# Fitting a minibinder to a YigZ family protein

How does a small protein grip a surface that is partly greasy and partly charged? Our site, on a YigZ family protein from Latilactobacillus, posed just that problem. Its helices presented valine, isoleucine and methionine among arginines, glutamate and histidines, so a partner had to cover hydrocarbon without stranding polar groups away from water.

Here is the target: MESYLTVQADGQFELEIKKSRFICQIARVSDEAAAQDFIDQVRKTHTKANHNCFAYQLGQPANIQKQSDDGEPSGTAGVPILEVLRQMQLTNLCVVVTRYFGGTKLGTGGLIRAYSHATSAALEHLGIVQGIEQTACQLTIDYAQFDSLQNRLAQLALTAQDIQYTTNIQLTVWLPTEEVPAFEAQMTELLNGQLTLGLGQQQFNEVPISAQAIHDLRYQK

And here is the starting minibinder, 64 residues long: MTKKELKYYFDLAVEYMEKFPEIPEQMFDGELREKFIKDNGLTEEQFDDVLWFFLYPGYKYDNQ

The predicted pose of the binder on its target:
Amino acid sequence: MESYLTVQADGQFELEIKKSRFICQIARVSDEAAAQDFIDQVRKTHTKANHNCFAYQLGQPANIQKQSDDGEPSGTAGVPILEVLRQMQLTNLCVVVTRYFGGTKLGTGGLIRAYSHATSAALEHLGIVQGIEQTACQLTIDYAQFDSLQNRLAQLALTAQDIQYTTNIQLTVWLPTEEVPAFEAQMTELLNGQLTLGLGQQQFNEVPISAQAIHDLRYQK
Amino acid sequence: MTKKELKYYFDLAVEYMEKFPEIPEQMFDGELREKFIKDNGLTEEQFDDVLWFFLYPGYKYDNQ
């Protein structure tokens, strides 16, 4: 069962560093064609900028990576942008950082800091999400069992949804797909096997996650 | 590592990138990174802390 990390939504964020403007634009993309289309769109918007540097990372696990310095000194722009994506394990996004030179040189270290910071600040502004695959578990139970089920769901921090009251009770519980086997076992034990449980739709649900939490997951491998 | 040590090693890593301008991307992943870590007696985790400090300036480091 897979999860993924990416930016919450398309958007942009601008920084000024030593009088240069750094405009970081980020889009969710699923393939290289979409990434290139986004890069081209940004370049058409910012035709007078000194540099439109980029990086993107695609796949889960990430298997396509590309970057460009677009006239900045080698390794000072595209590589720092891509490294932010790699360190945060972000995928299926494209980052373009546009620079308008403000008259003050930053040097190699300054450029690396500027491009990485423009990227990480934009990600903080837009938000990072973790996509978690969830499964709809469909339960059919007797009326006598309903209170016990709801008490146990509350203990598990789960919510019954789409409750139908007929000759029996039918309801749906969404939970992470990898937790379904344990949930089935718990429900069977609670209800003495007196239930019907079916598996319905699966979908990814995206929840916010901080850069700190991503860092902590990385070190706990 | 302290903030002073993290800055010291980041500035030194930039110097390595300047000395090997054909392969600067390898400072983050590759042979230049491996060389830098070995030359300076660091661990992989210590260098990752250097990178996180500069990639995400709001990242909190405990007092050292």

Every structure and binding outcome here was computed rather than measured. Each round mutated the best binder so far, which I will call the incumbent, and was judged against it.

## 1. F54Y

With F54Y installed, the binder was predicted to be about equivalent. In binder helix 4, phenylalanine had rested against target R113. Tyrosine kept that contact and added a backbone hydrogen bond to target H117, without evident benefit. The starting design remained the incumbent.

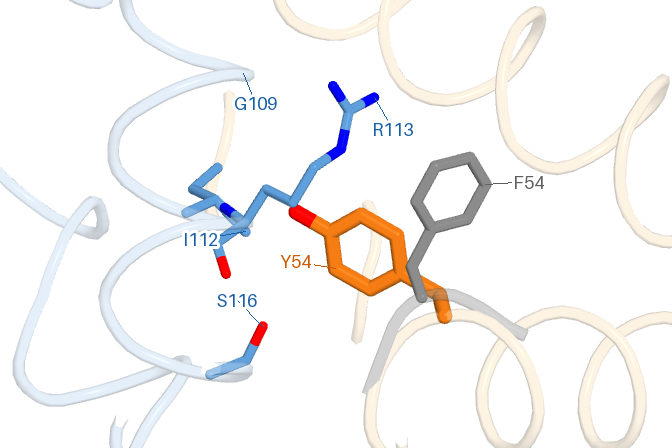
F54Y is shown with the old side chain in gray, the new one in orange, and target G109, I112, R113 and S116 in blue. Throughout, dashed lines are the polar contacts of just the one model drawn; some don't hold up in repeat predictions, and the text doesn't count them.

## 2. E18F

With E18F, the modelled binder held the target less firmly, and the mutation was dropped. Either side chain, projecting from binder helix 1, lay against target T108, and binder W52 even gained contact with target A211. These contacts did not explain the decline.

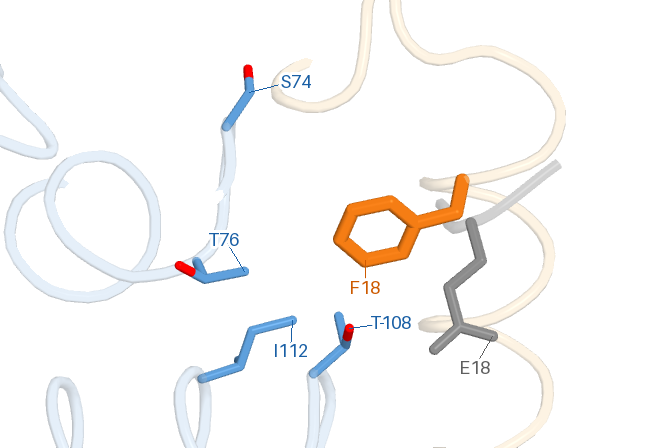
E18F is shown with target S74, T76, T108 and I112.

## 3. D29N

When D29N was made, predicted recognition of the target continued essentially unaltered. Neutralizing this binder loop residue reduced its salt bridge with target R86 to a glancing touch. Either that bridge mattered little, or new contacts compensated, among them a salt bridge between binder D48 and target R218. The incumbent stayed.

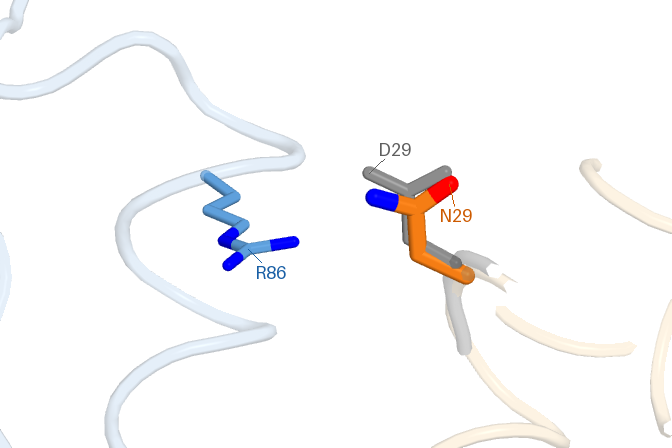
D29N is shown beside target R86.

## 4. Y56R

With Y56R introduced, computed affinity rose. This binder loop tyrosine had hydrogen-bonded to target E124 and leaned on A211, whereas arginine only grazed target S120. Next door, however, binder P57 settled against target M88 and A211, so the benefit may have come from a reseated loop. Y56R was carried forward.

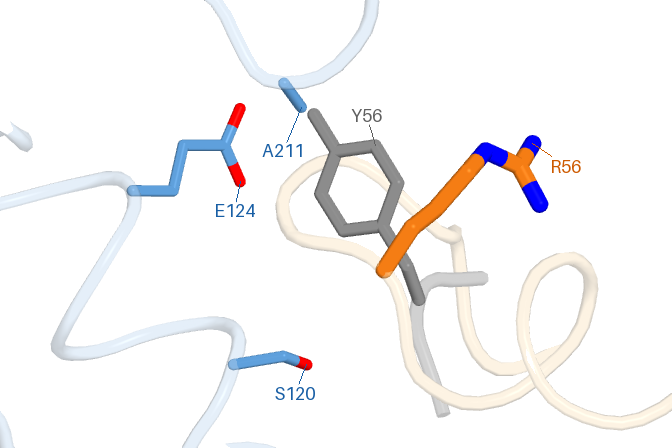
Y56R is shown with target S120, E124 and A211.

## 5. D11R, V14Y and P57Y

Together, D11R, V14Y and P57Y rendered the binder less potent in the predictions. In binder helix 1, D11R removed a salt bridge to target R113, while V14Y traded target I112 for G109 and R113, hydrogen-bonding to the latter. In the binder loop, P57Y gave up target M88, E124 and A211 and found no lasting replacement.

The lost charge pairing and loop contacts were both plausible costs, but the pose also shifted, and this round could not apportion the blame. None of the mutations was kept.

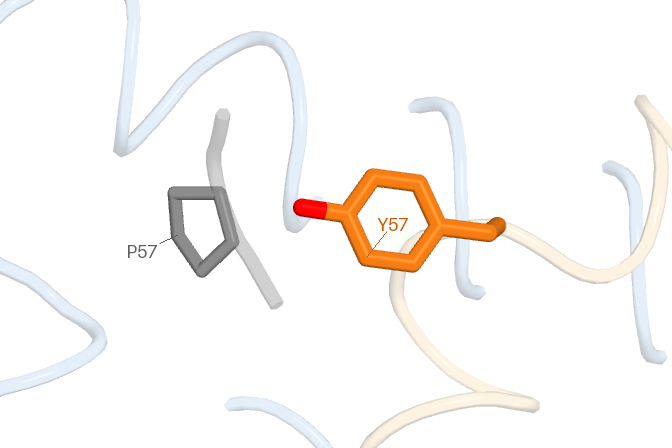
P57Y is shown with the old binder laid onto the new pose and no target residue near enough to draw.

## 6. P57L

With P57L installed alone, the design was predicted to be an inferior binder and was set aside. Leucine, like tyrosine, made no steady contact where proline had met target M88, E124 and A211. Neighbouring binder G58 also lost its backbone hydrogen bond to target E124. Proline restricts the backbone, and it may have held this loop in a shape that fitted the target.

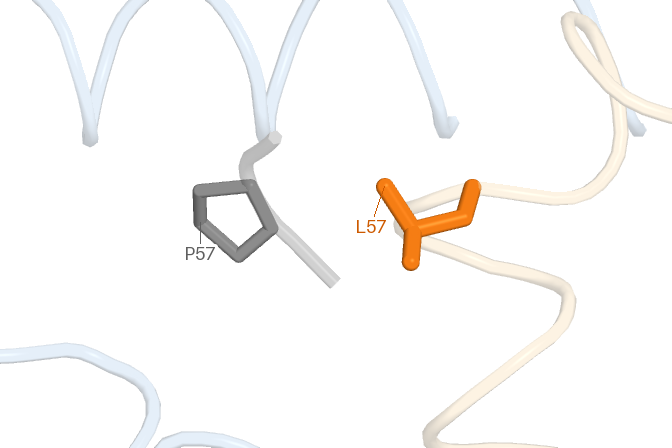
P57L is shown with the old binder overlaid on the new pose, the target being too distant to draw.

## 7. F10S, P24A and D48M

With F10S, P24A and D48M, the modelled binder held the target more firmly. In helix 1, binder S10 hydrogen-bonded to target R113, where phenylalanine had simply lain against it. In helix 2, P24A exchanged contact with target G75 for a light brush with T108 and I112. In helix 4, binder D48 had scarcely reached target Q87 and R218, but methionine lay along R218, with a backbone hydrogen bond as well.

The pose shifted, bringing binder V14 and M17 onto target G109 and ending a close approach between the positive charges of binder K7 and target R113. No single mutation could claim the credit, and all three entered the incumbent.

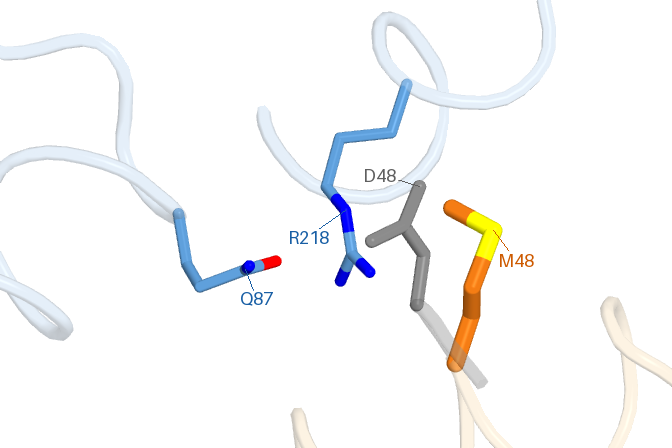
D48M is shown with target Q87 and R218.

## 8. F28R

When F28R was made, predicted recognition deteriorated sharply. From binder helix 2, phenylalanine had covered target V79, P80, E83 and I112, a mostly nonpolar patch. Arginine abandoned it and only skimmed target R86, and the pose moved. I infer that a flexible, charged side chain could not replace the ring on that surface. The incumbent kept F28.

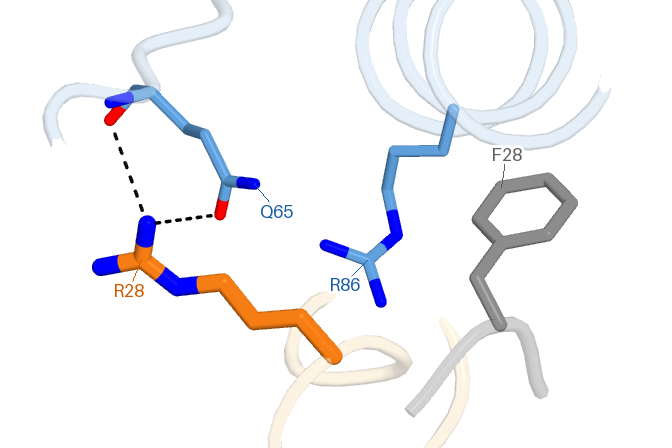
F28R is shown with target Q65 and R86, the old binder laid onto the new pose.

## 9. E18D

With E18D introduced, computed affinity rose. By now, binder E18 touched target G107 and T108 and hydrogen-bonded to the backbone of T108, G109 and G110. Aspartate retained the bonds to T108 and G109.

Why might less contact serve better? These target residues began a helix, where exposed backbone NH groups generally welcome a carboxylate. The shorter aspartate may have capped that helix while sacrificing less freedom of motion. E18D joined the incumbent.

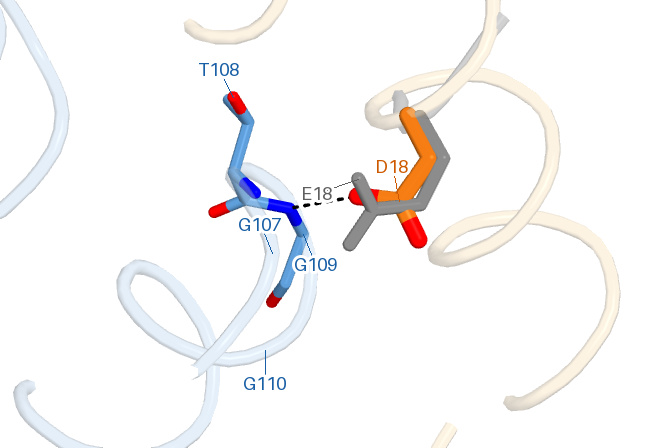
E18D is shown with target G107, T108, G109 and G110.

## 10. W52F

W52F left the binder about equally potent in the predictions. From binder helix 4, tryptophan had spanned target Q87, M88, I214, H215 and R218. Phenylalanine kept H215 and picked up target A211 and Q212, suggesting that a smaller aromatic ring could find a comparable seat. The incumbent retained W52.

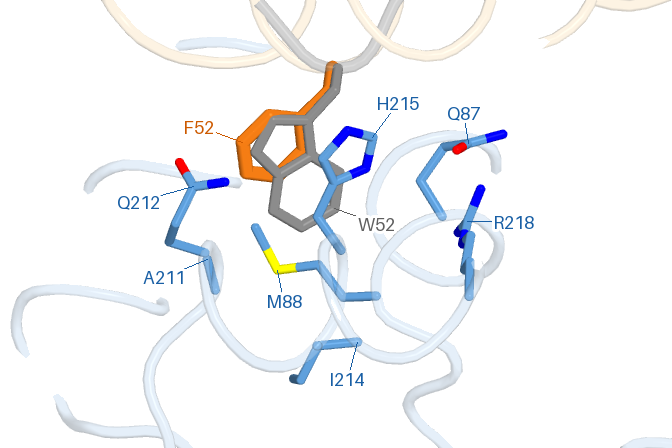
W52F is shown with target Q87, M88, A211, Q212, I214, H215 and R218.

## 11. R56Q

With R56Q installed, the design was predicted to be a roughly equivalent binder. Glutamine nestled against target M88 and S120, whereas arginine had hardly touched S120. A positive charge therefore seemed unnecessary at this binder loop position, but with no clear gain, R56 stayed.

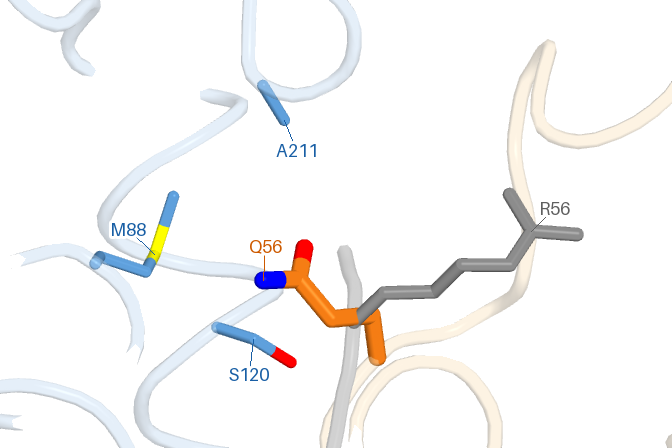
R56Q is shown with target M88, S120 and A211.

## 12. F54H

With F54H, the modelled binder held the target less firmly. In this incumbent, F54 pressed against target I112 and R113 and made a backbone hydrogen bond to H117. Histidine kept only the R113 contact, and binder S10 lost its hydrogen bond to that arginine. The smaller, more polar ring probably suited the isoleucine less well, and it was not kept.

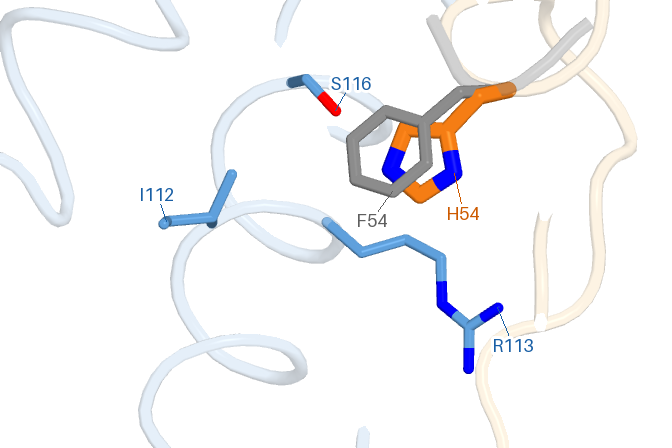
F54H is shown with target I112, R113 and S116.

## 13. D18L

When D18L was made, predicted recognition deteriorated greatly. Leucine touched target G107, but its side chain could not reproduce the aspartate's hydrogen bonds to the backbone of target T108 and G109. Taken with E18F and E18D, this suggested that the helix end preferred a hydrogen-bond acceptor to hydrocarbon. The incumbent kept D18.

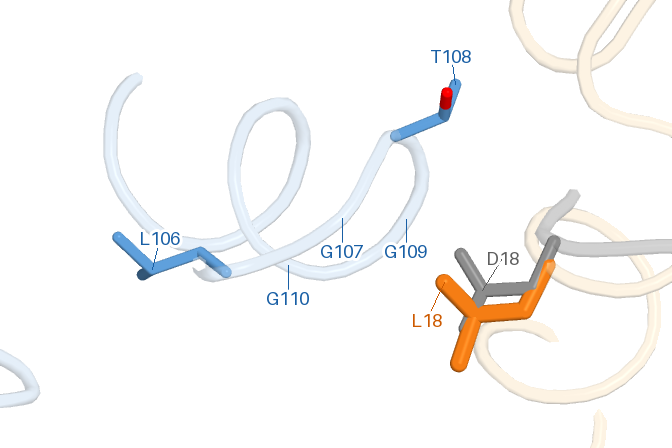
D18L is shown with target L106, G107, T108, G109 and G110.

## 14. F54Y

With F54Y introduced into the current incumbent, computed affinity fell. Tyrosine stayed against target R113 and hydrogen-bonded to its backbone, but lost the contact with target I112 and the bond to H117.

Recall that this mutation was neutral in round 1, when binder F54 had neither interaction to lose. Its cost apparently depended on how the binder was seated. F54 remained.

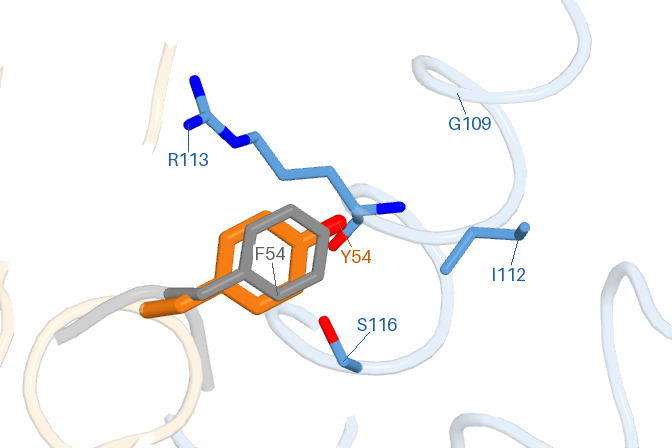
F54Y is shown with target G109, I112, R113 and S116.

## 15. S10Q, D49M and W52I

Together, S10Q, D49M and W52I rendered the binder less potent in the predictions. Binder Q10 touched target R113 without serine's hydrogen bond. In helix 4, D49M lost the hydrogen bond to target Y219 and found no stable partner, while W52I exchanged the tryptophan's broad footprint for contact with Y219 alone. Any of these losses might have mattered, and the incumbent stood.

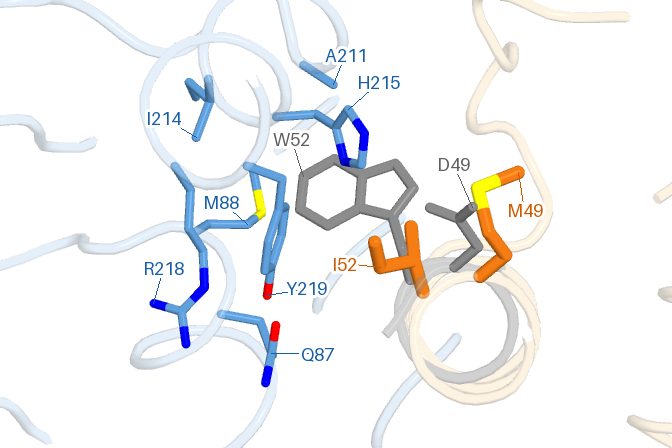
W52I and D49M are shown with target Q87, M88, A211, I214, H215, R218 and Y219.

## What this target wants from a binder

The best design carried F10S, E18D, P24A, D48M and Y56R. It was predicted to bind far better than the start, with a confidently modelled interface.

Its sequence was: MTKKELKYYSDLAVEYMDKFPEIAEQMFDGELREKFIKDNGLTEEQFMDVLWFFLRPGYKYDNQ

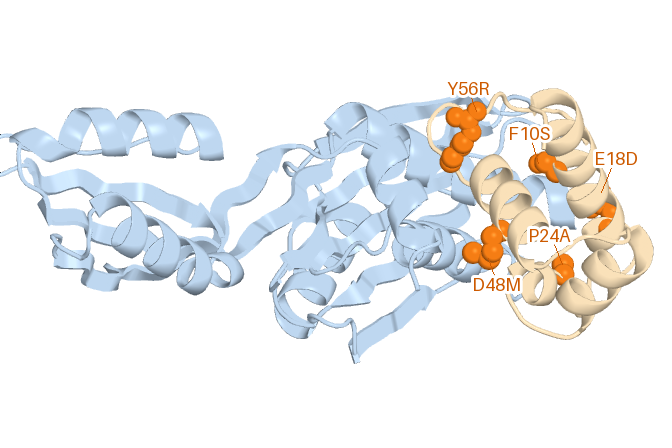
The final complex is shown with the target in pale blue, the binder in pale orange, and side chains differing from the start as orange spheres.

Most clearly, the predictions favored a short carboxylate at binder position 18, facing the backbone of target T108 and G109, and phenylalanine at 28, covering target V79, P80, E83 and I112. They also favored phenylalanine at binder position 54, against target I112 and R113, and accepted either tryptophan or phenylalanine at 52, beside target H215.

Around these anchors, binder S10 and D11 gave target R113 polar partners, V14 and M17 covered target G109, and L55 rested on target E83, V84 and Q87. Binder M48 and D49 engaged target R218 and Y219, respectively, though S10, A24 and M48 were supported only as a set. In the binder loop, arginine outdid tyrosine at 56, glutamine later matched arginine, and proline outdid leucine at 57.

As for what to avoid, the predictions argued against hydrophobic side chains at binder position 18, arginine at 28 and, once the ring at 54 reached target I112, a more polar ring there.